# Shaping a minibinder against a Colwellia Crp/Fnr regulator

The target, a Crp/Fnr family transcriptional regulator from unclassified Colwellia: MAVNLSKDLIGYLKNTLPSLPIVSINSLSKTAIKKSYVPKKVLVPIGYQWVNVWWITKGVLRLYYIDKNGNEFNKAFFSEGELVFPVASLAQDKPSIFVIETIEPVEVLEWKFKVFKNVFERELLWEKFCLPFAQKLADVKFIREWEFLTLDARSRYERLKEQHPEIVNRLPDNMLASYIGITPVSLSRLKRNL

The starting binder, 92 residues long: SFFFFFFFDLDLSKKLEKLLLKRRKERLNKYKDDPEIRKIVKMILSGTASPKEVLDLIKKYVQKHKGENETEVINVILYYASDGAYALKENQ

The two are predicted to dock like this:
């Protein structure tokens, strides 16, 4: 049964690709599934193919690496009003080198990636749709590397609060500390203004 | 080489890579003659401003120039301040 897409999602899609035809919006409505996930649910394990697209209506996801010793390194967080899908060709048909996991109870609209992608490919729009996501990934990666190389921990924490005000108070200290590259003890001191 | 690693780390399709490179060239060209941007780049290259001072200047620029995006402006300034951005200009 078709799912009515929210005004927020339709606006997001049209802002991403102003030329998006109504036939594409209708196809996304017909193929979306509402899903709920419990906290700490692994949606994409390491070694599995990332095969879904999510529009987050409630909750927070994280994307993280695990090293050989089992240490987790948070790469990204996603929250309400974000579209999450594999932009890089490496995620296409290859085992994931990341984990994607819920941090809190999550509600999404979900599509199979191949179905979602085909909506745009039929209109020769897939690369144009991906372009702003790829640009954002490139921009964020570049700036984040510069931040690690040049800013102190307090400045990186302040930027985290500026760039992600919607989630910074929702995450436990160990996840925030991992994201800005410090220990949880050091983060606790920064938060107390020490 | 910094920009070289940057693109390969994303592992994008060939079509998407071409579109991204074209969009970046257009973005850089938009700001190439902006005297305020050039001044900030010179401060980075001469070492007369700390990274925090650079961020403060960029925030003031974005506040002053309605409609500008902070992430885009940071990216442009860092590209101009790095050897990778000048290498990309040579391929135009």

The site centres on the target's helical stretch from Glu127 to Trp146. The binder's helix 2 covers target Leu131 and Ala134, while the loop before it meets target Ala88, Ser89 and Leu90. Binder helices 1, 4 and 5 gather around target Phe142, Ile143 and Trp146, with salt bridges to target Asp139, Lys141, Arg159 and Glu162 nearby.

All structures and binding outcomes here come from a prediction model rather than from experiment. Each round makes one or more swaps in the best design so far and is judged against it.

## The first loop and the Phe142–Ile143 patch

What does F6Y+D11G+K14P+S82K do to the starting design? It is predicted to improve binding and is carried forward. Binder Gly11 hydrogen-bonds backbone to backbone with target Ser89 and Leu90, whereas Asp11 paired that way only with Ser89. Glycine's flexibility may help, though no swap is isolated. Tyr6 keeps the old ring's contact with target Phe142, and positions 14 and 82 make no lasting contact.

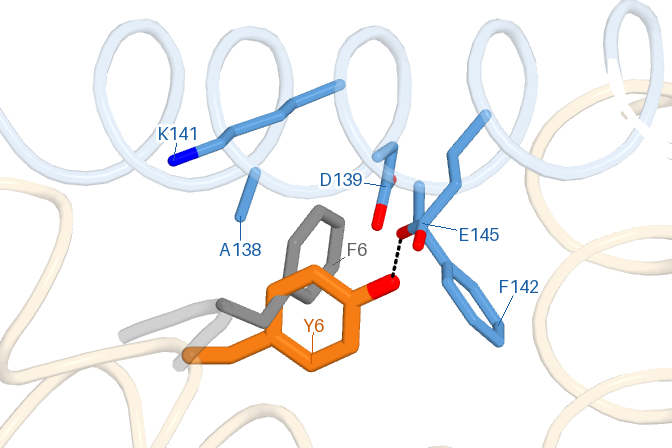
F6Y beside target Asp139 and Phe142, with the old side chain gray, the new one orange and target residues blue. Here and below, any dashes link polar atoms that lie close in one sampled model; the discussion ignores those that don't recur across predictions.

How does L19Q+I74R+N75D+Y79L fare? It ranks far worse, and the binder cannot be placed reliably. Previously, Leu19 lay against target Leu131, Ile74 against target Ile143 and Asn75 against target Asp139. Polar groups on greasy surfaces, or an acid facing an acid, are plausible causes.

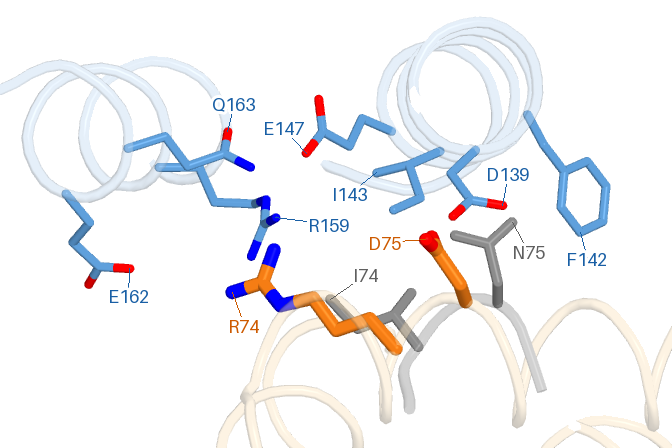
I74R and N75D laid onto the earlier pose, near target Asp139, Ile143 and Arg159.

What comes of V41A+I74L? The pair is predicted to be neutral and is not kept. Leu74 still covers target Ile143 and also reaches Trp146, while position 41 stays out of contact. Either aliphatic side chain seems to suit position 74.

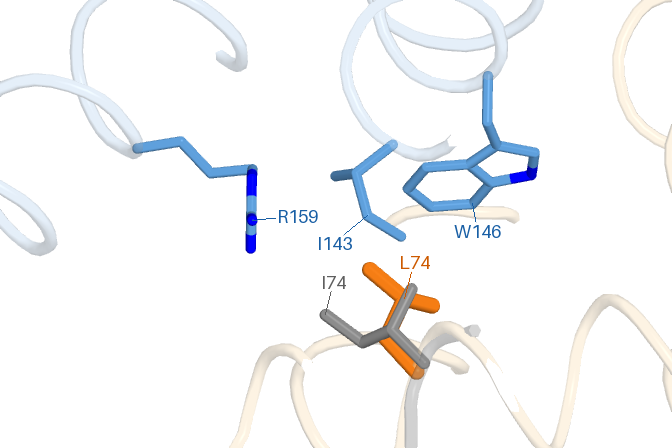
I74L with target Ile143, Trp146 and Arg159.

## Along binder helix 2

How does K15Y+L16I compare? It scores below the best design so far. Tyr15 touches target Glu127 but cannot form lysine's salt bridge. Ile16 gives up leucine's contacts with target Cys130, Leu131 and Ala134, perhaps because a side chain branching next to the backbone fits this surface poorly.

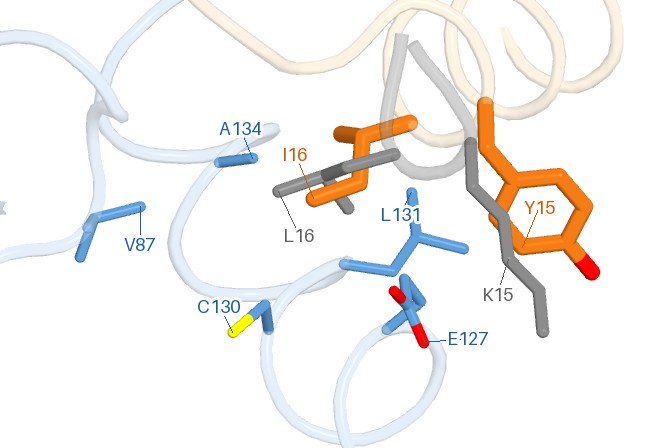
L16I and K15Y with target Glu127, Cys130, Leu131 and Ala134.

What happens with R27T? The ranking is about level, so Arg27 stays. Its salt bridge to target Asp139 disappears, and the short threonine only grazes target Gln135. That bridge appears dispensable, though a new contact between binder Tyr6 and target Asp139 may compensate.

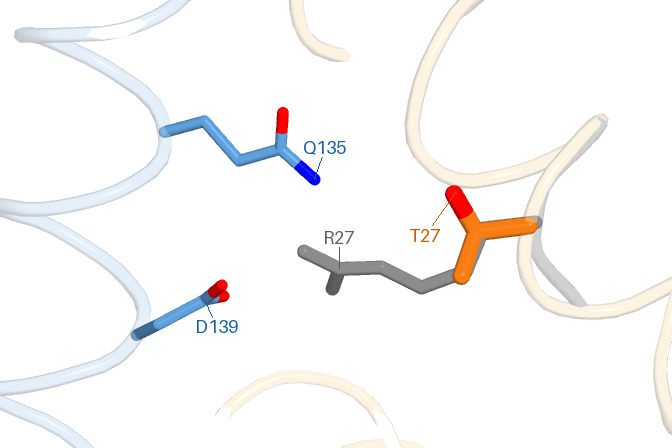
R27T with target Gln135 and Asp139.

Where does S13H+L20Y+R24W+K59R land? It scores far below the best design so far. His13 gains hydrogen bonds to target Gln92 and Asp93, but Trp24 loses arginine's bridge to target Asp139, and Tyr20 trades target Ala134 for Ala138. Arg59 retains the bridge to target Glu162 while approaching the like-charged Arg159. Added bulk or repulsion could be responsible.

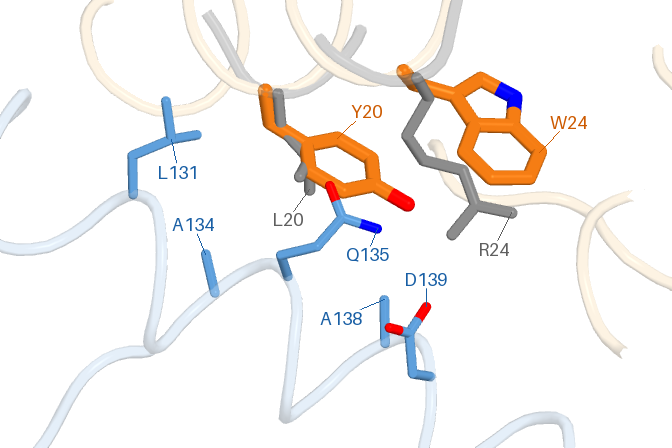
L20Y and R24W with target Leu131, Gln135 and Asp139.

## Around target Trp146

What is the effect of K15A+M43E+P51K+T71V? It is predicted to be strongly deleterious. The binder shifts, and where Pro51 rested on target Trp146, Thr150 and Leu151, Lys51 reaches only Thr150. A flexible, charged chain probably suits this largely nonpolar patch less than a compact ring does. Ala15 also forfeits the bridge to target Glu127, while Val71 keeps threonine's partners and position 43 has none.

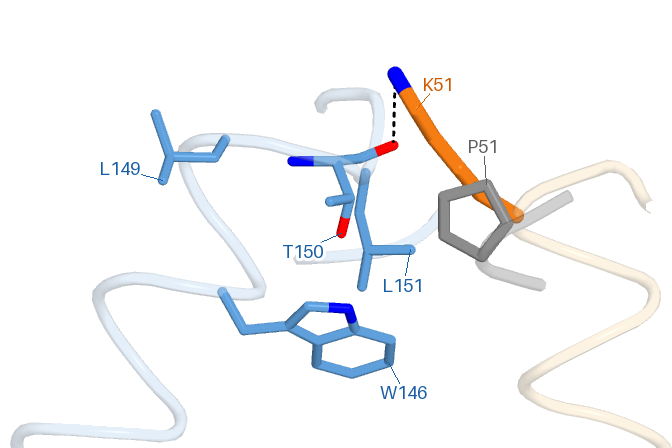
P51K with target Trp146, Thr150 and Leu151.

And what of L19V+P51W? This round ranks far worse. Trp51 meets target Trp146 and Leu151 but misses Thr150, and the shorter Val19 keeps target Leu131 but loses Glu127. Binder Leu16 also leaves target Ala134. Both replacements of Pro51 suggest a preference for proline, although neither is tested alone.

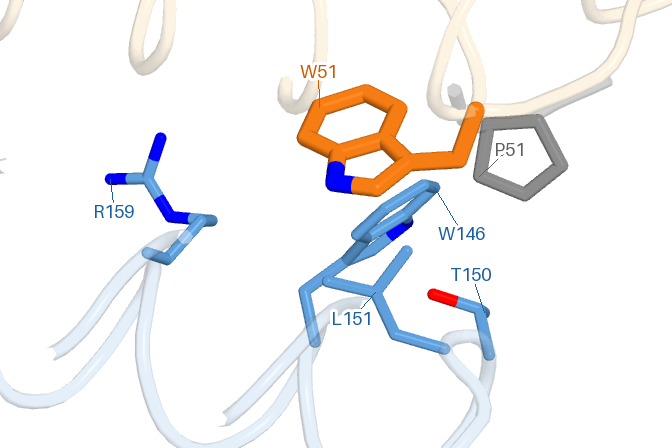
P51W with target Trp146, Thr150 and Leu151.

## The flanks of the site

What does L12R do? It is predicted to impair binding severely, leaving no dependable binding position. Leu12 had nestled against target Ala88 and Ala134. Their methyl groups offer a charge no partner, so arginine is probably too polar, too long or both.

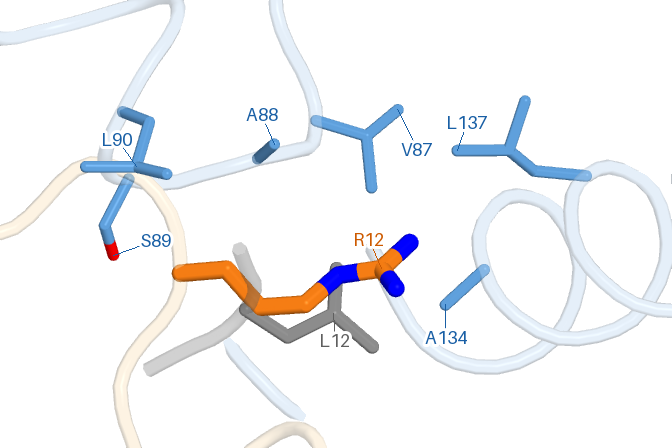
L12R laid onto the earlier pose, near target Ala88, Ala134 and Leu137.

How does the design respond to K52F? It ranks worse. Lys52 only brushed target Leu151 and Ser155, whereas Phe52 presses on Ser155, and binder Arg24 loses its bridge to target Asp139. A small polar serine may be a poor partner for an aromatic ring.

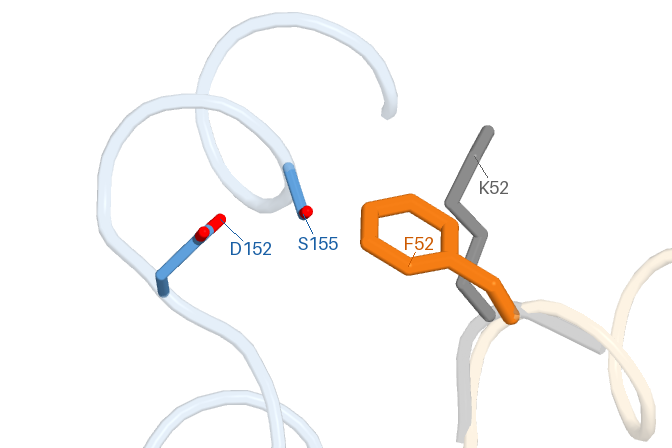
K52F with target Asp152 and Ser155.

## Around target Asp139

What follows from Y6W+L10Q+N75F+L78M? The combination is predicted to be deleterious. The binder moves, Trp6 loses target Phe142, and Gln10 abandons leucine's hold on target Leu137 and Ala138. Position 75 exchanges target Asp139 and Ile143 for Phe142, while Met78 keeps leucine's partners. Lost hydrophobic contact is a likely contributor.

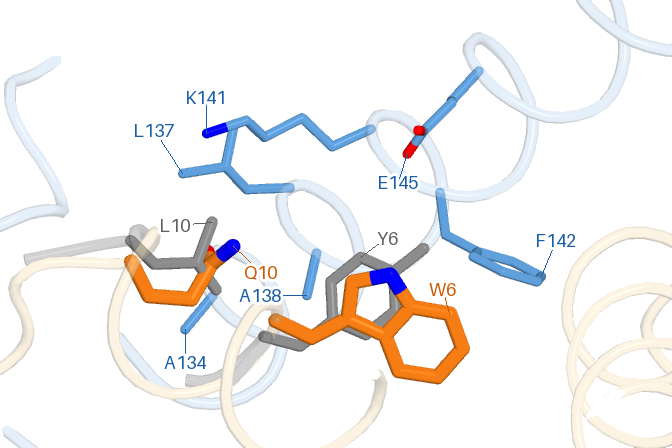
L10Q and Y6W with target Leu137, Ala138 and Phe142.

What does N75S+Y79A bring? It scores above the best design so far and takes its place. Asn75 leaned on target Asp139 and Ile143; the smaller Ser75 hydrogen-bonds to Asp139, as binder Tyr6 now does, and binder Leu78 reaches Ile143. Position 79 skims target Phe142 before and after. Less bulk may let helix 5 settle, but the credit cannot be divided.

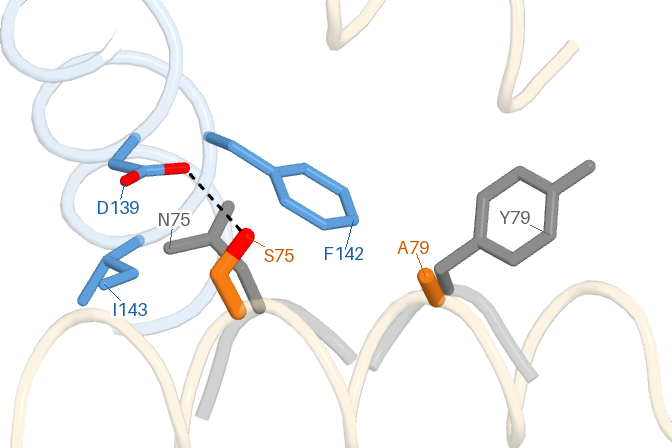
N75S and Y79A with target Asp139, Phe142 and Ile143.

How does R24M turn out? It is predicted to be beneficial and is kept. Arg24 has no stable partner by now, and Met24 only grazes target Gln135. Elsewhere, target Lys141 exchanges its salt bridge with binder Asp9 for hydrogen bonds to the binder backbone at Phe5 and Phe8, and Ser75 loses its hydrogen bond. Methionine's own contact explains little, so the gain may be indirect.

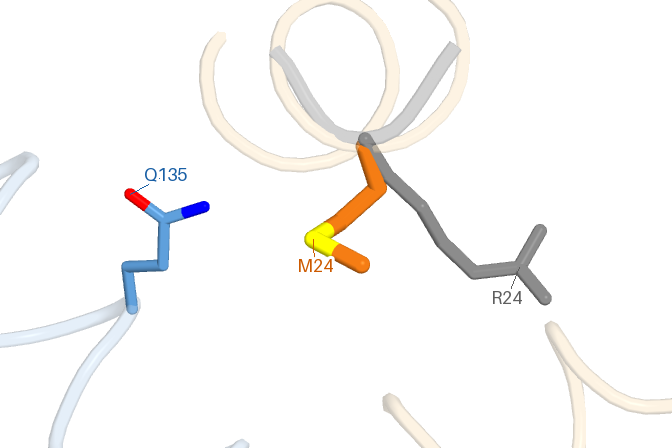
R24M with target Gln135.

## The charged rim and its neighbours

What changes with K15R? The swap is predicted to be neutral, and Lys15 remains. In this design lysine simply touches target Glu127, while arginine adds a salt bridge. An ion pair at the rim may gain little because water competes for both charges.

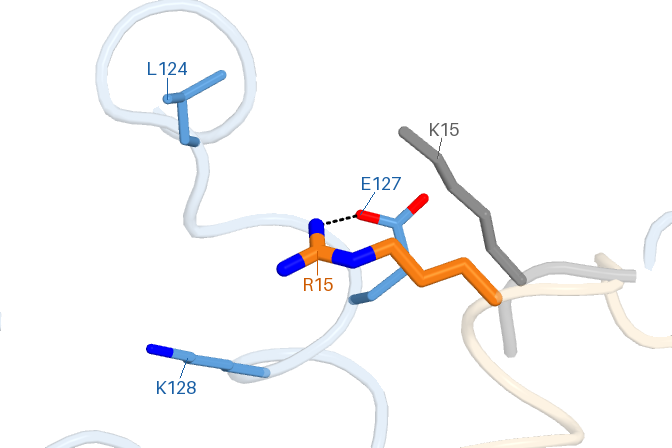
K15R with target Leu124, Glu127 and Lys128.

Where does K59N+E70T rank? It ranks far worse. Lys59 had paired with target Glu162 and Glu70 with target Arg159, and neither shorter, uncharged replacement holds any contact. At least one of these bridges seems important, though this round cannot say which.

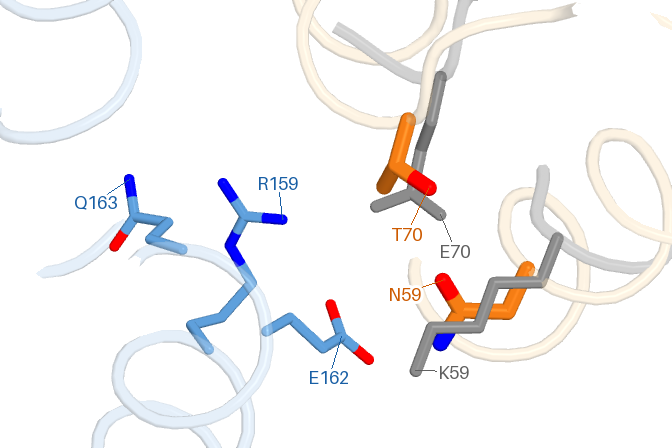
E70T and K59N with target Arg159, Glu162 and Gln163.

What is the result of R38M+T71K? The pair is predicted to impair binding. Thr71 touched target Asp139 and Ile143, but Lys71 keeps only Ile143 and forms no bridge to the acid. Binder Tyr6 also loses its hydrogen bond to that aspartate. Position 38 makes no steady contact either way, so the long lysine is the likelier cause.

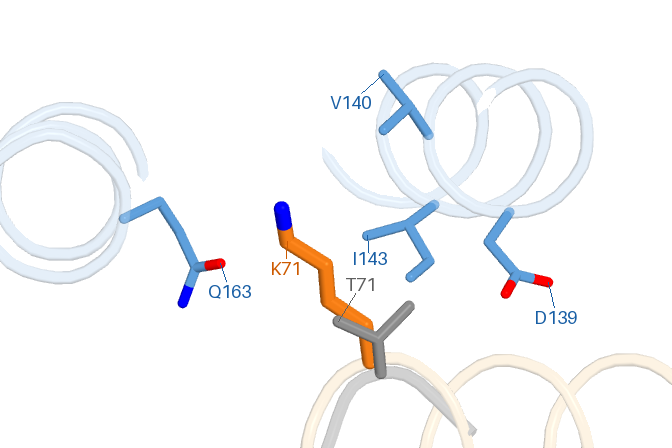
T71K with target Asp139 and Ile143.

## The loop leading into helix 2

How does L12I perform? It scores about the same and is not adopted. Ile12 holds target Ala134 but lets go of Ala88. Set beside L12R, this suggests that nonpolar character matters more here than exact shape.

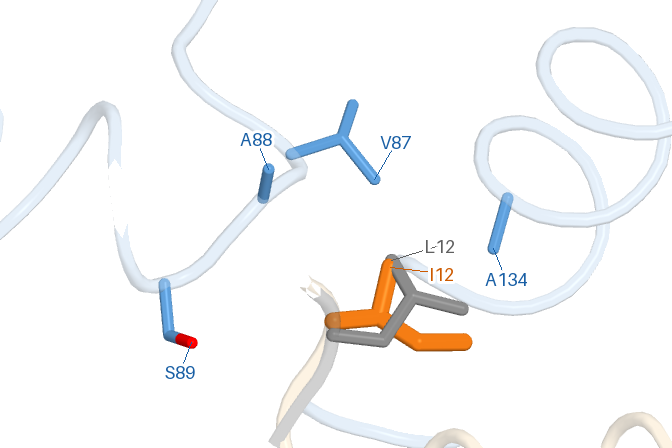
L12I with target Ala88 and Ala134.

What does F8E+K15R+E72Q+Y80F yield? It scores below the best design so far. Target Lys141 loses its hydrogen bonds to the binder backbone at positions 5 and 8 and pairs again with binder Asp9. Arg15 touches target Glu127 as lysine did, and positions 72 and 80 stay out of contact. Since K15R alone is neutral, F8E is the leading suspect, though it is not isolated.

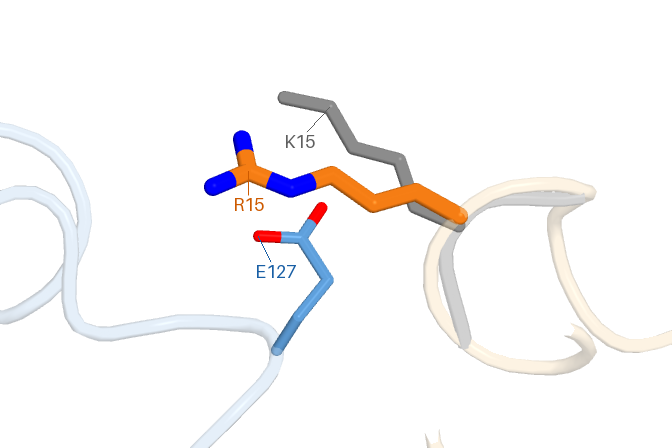
K15R with target Glu127.

## The whole interface

The overall best design comes from the R24M round. It carries F6Y+D11G+K14P+R24M+N75S+Y79A+S82K and ranks far better than the start, with a confidently predicted interface.

Its sequence: SFFFFYFFDLGLSPKLEKLLLKRMKERLNKYKDDPEIRKIVKMILSGTASPKEVLDLIKKYVQKHKGENETEVISVILAYAKDGAYALKENQ

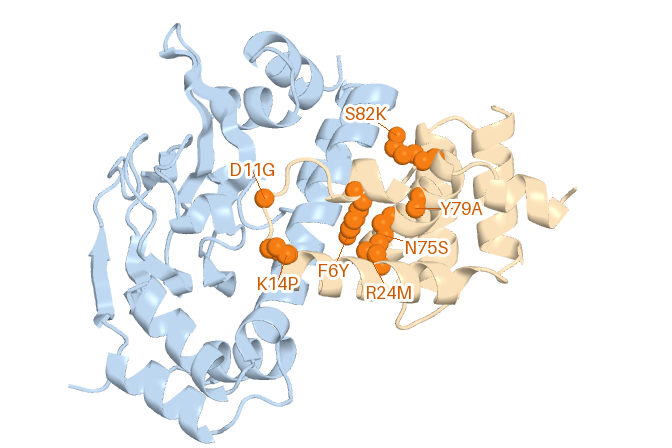
The final complex, with the target pale blue, the binder pale orange and side chains that differ from the start as orange spheres.

The predictions favor a broad hydrophobic face. Binder Leu10, Leu12, Leu16, Leu19 and Leu20 cover the target around Ala88, Leu131, Ala134 and Leu137. Binder Pro51, Leu55, Ile74 and Leu78 cover target Phe142, Ile143 and Trp146. Leucine and isoleucine appear interchangeable at positions 12 and 74, while leucine looks safer at 16.

Around target Asp139, the favored arrangement is Tyr6 with the small, polar Thr71 and Ser75. Gly11 pairs with the backbone of the target's loop, methionine is preferred to arginine at 24, and Lys59 and Glu70 complement target Glu162 and Arg159. A salt bridge from position 15 or 27 seems optional.

The predictions argue most directly against arginine at 12 and phenylalanine at 52. Combined swaps also caution against replacing Pro51 or Phe8, making the hydrophobic face polar, enlarging positions 71 and 75, or removing the charges at 59 and 70 together.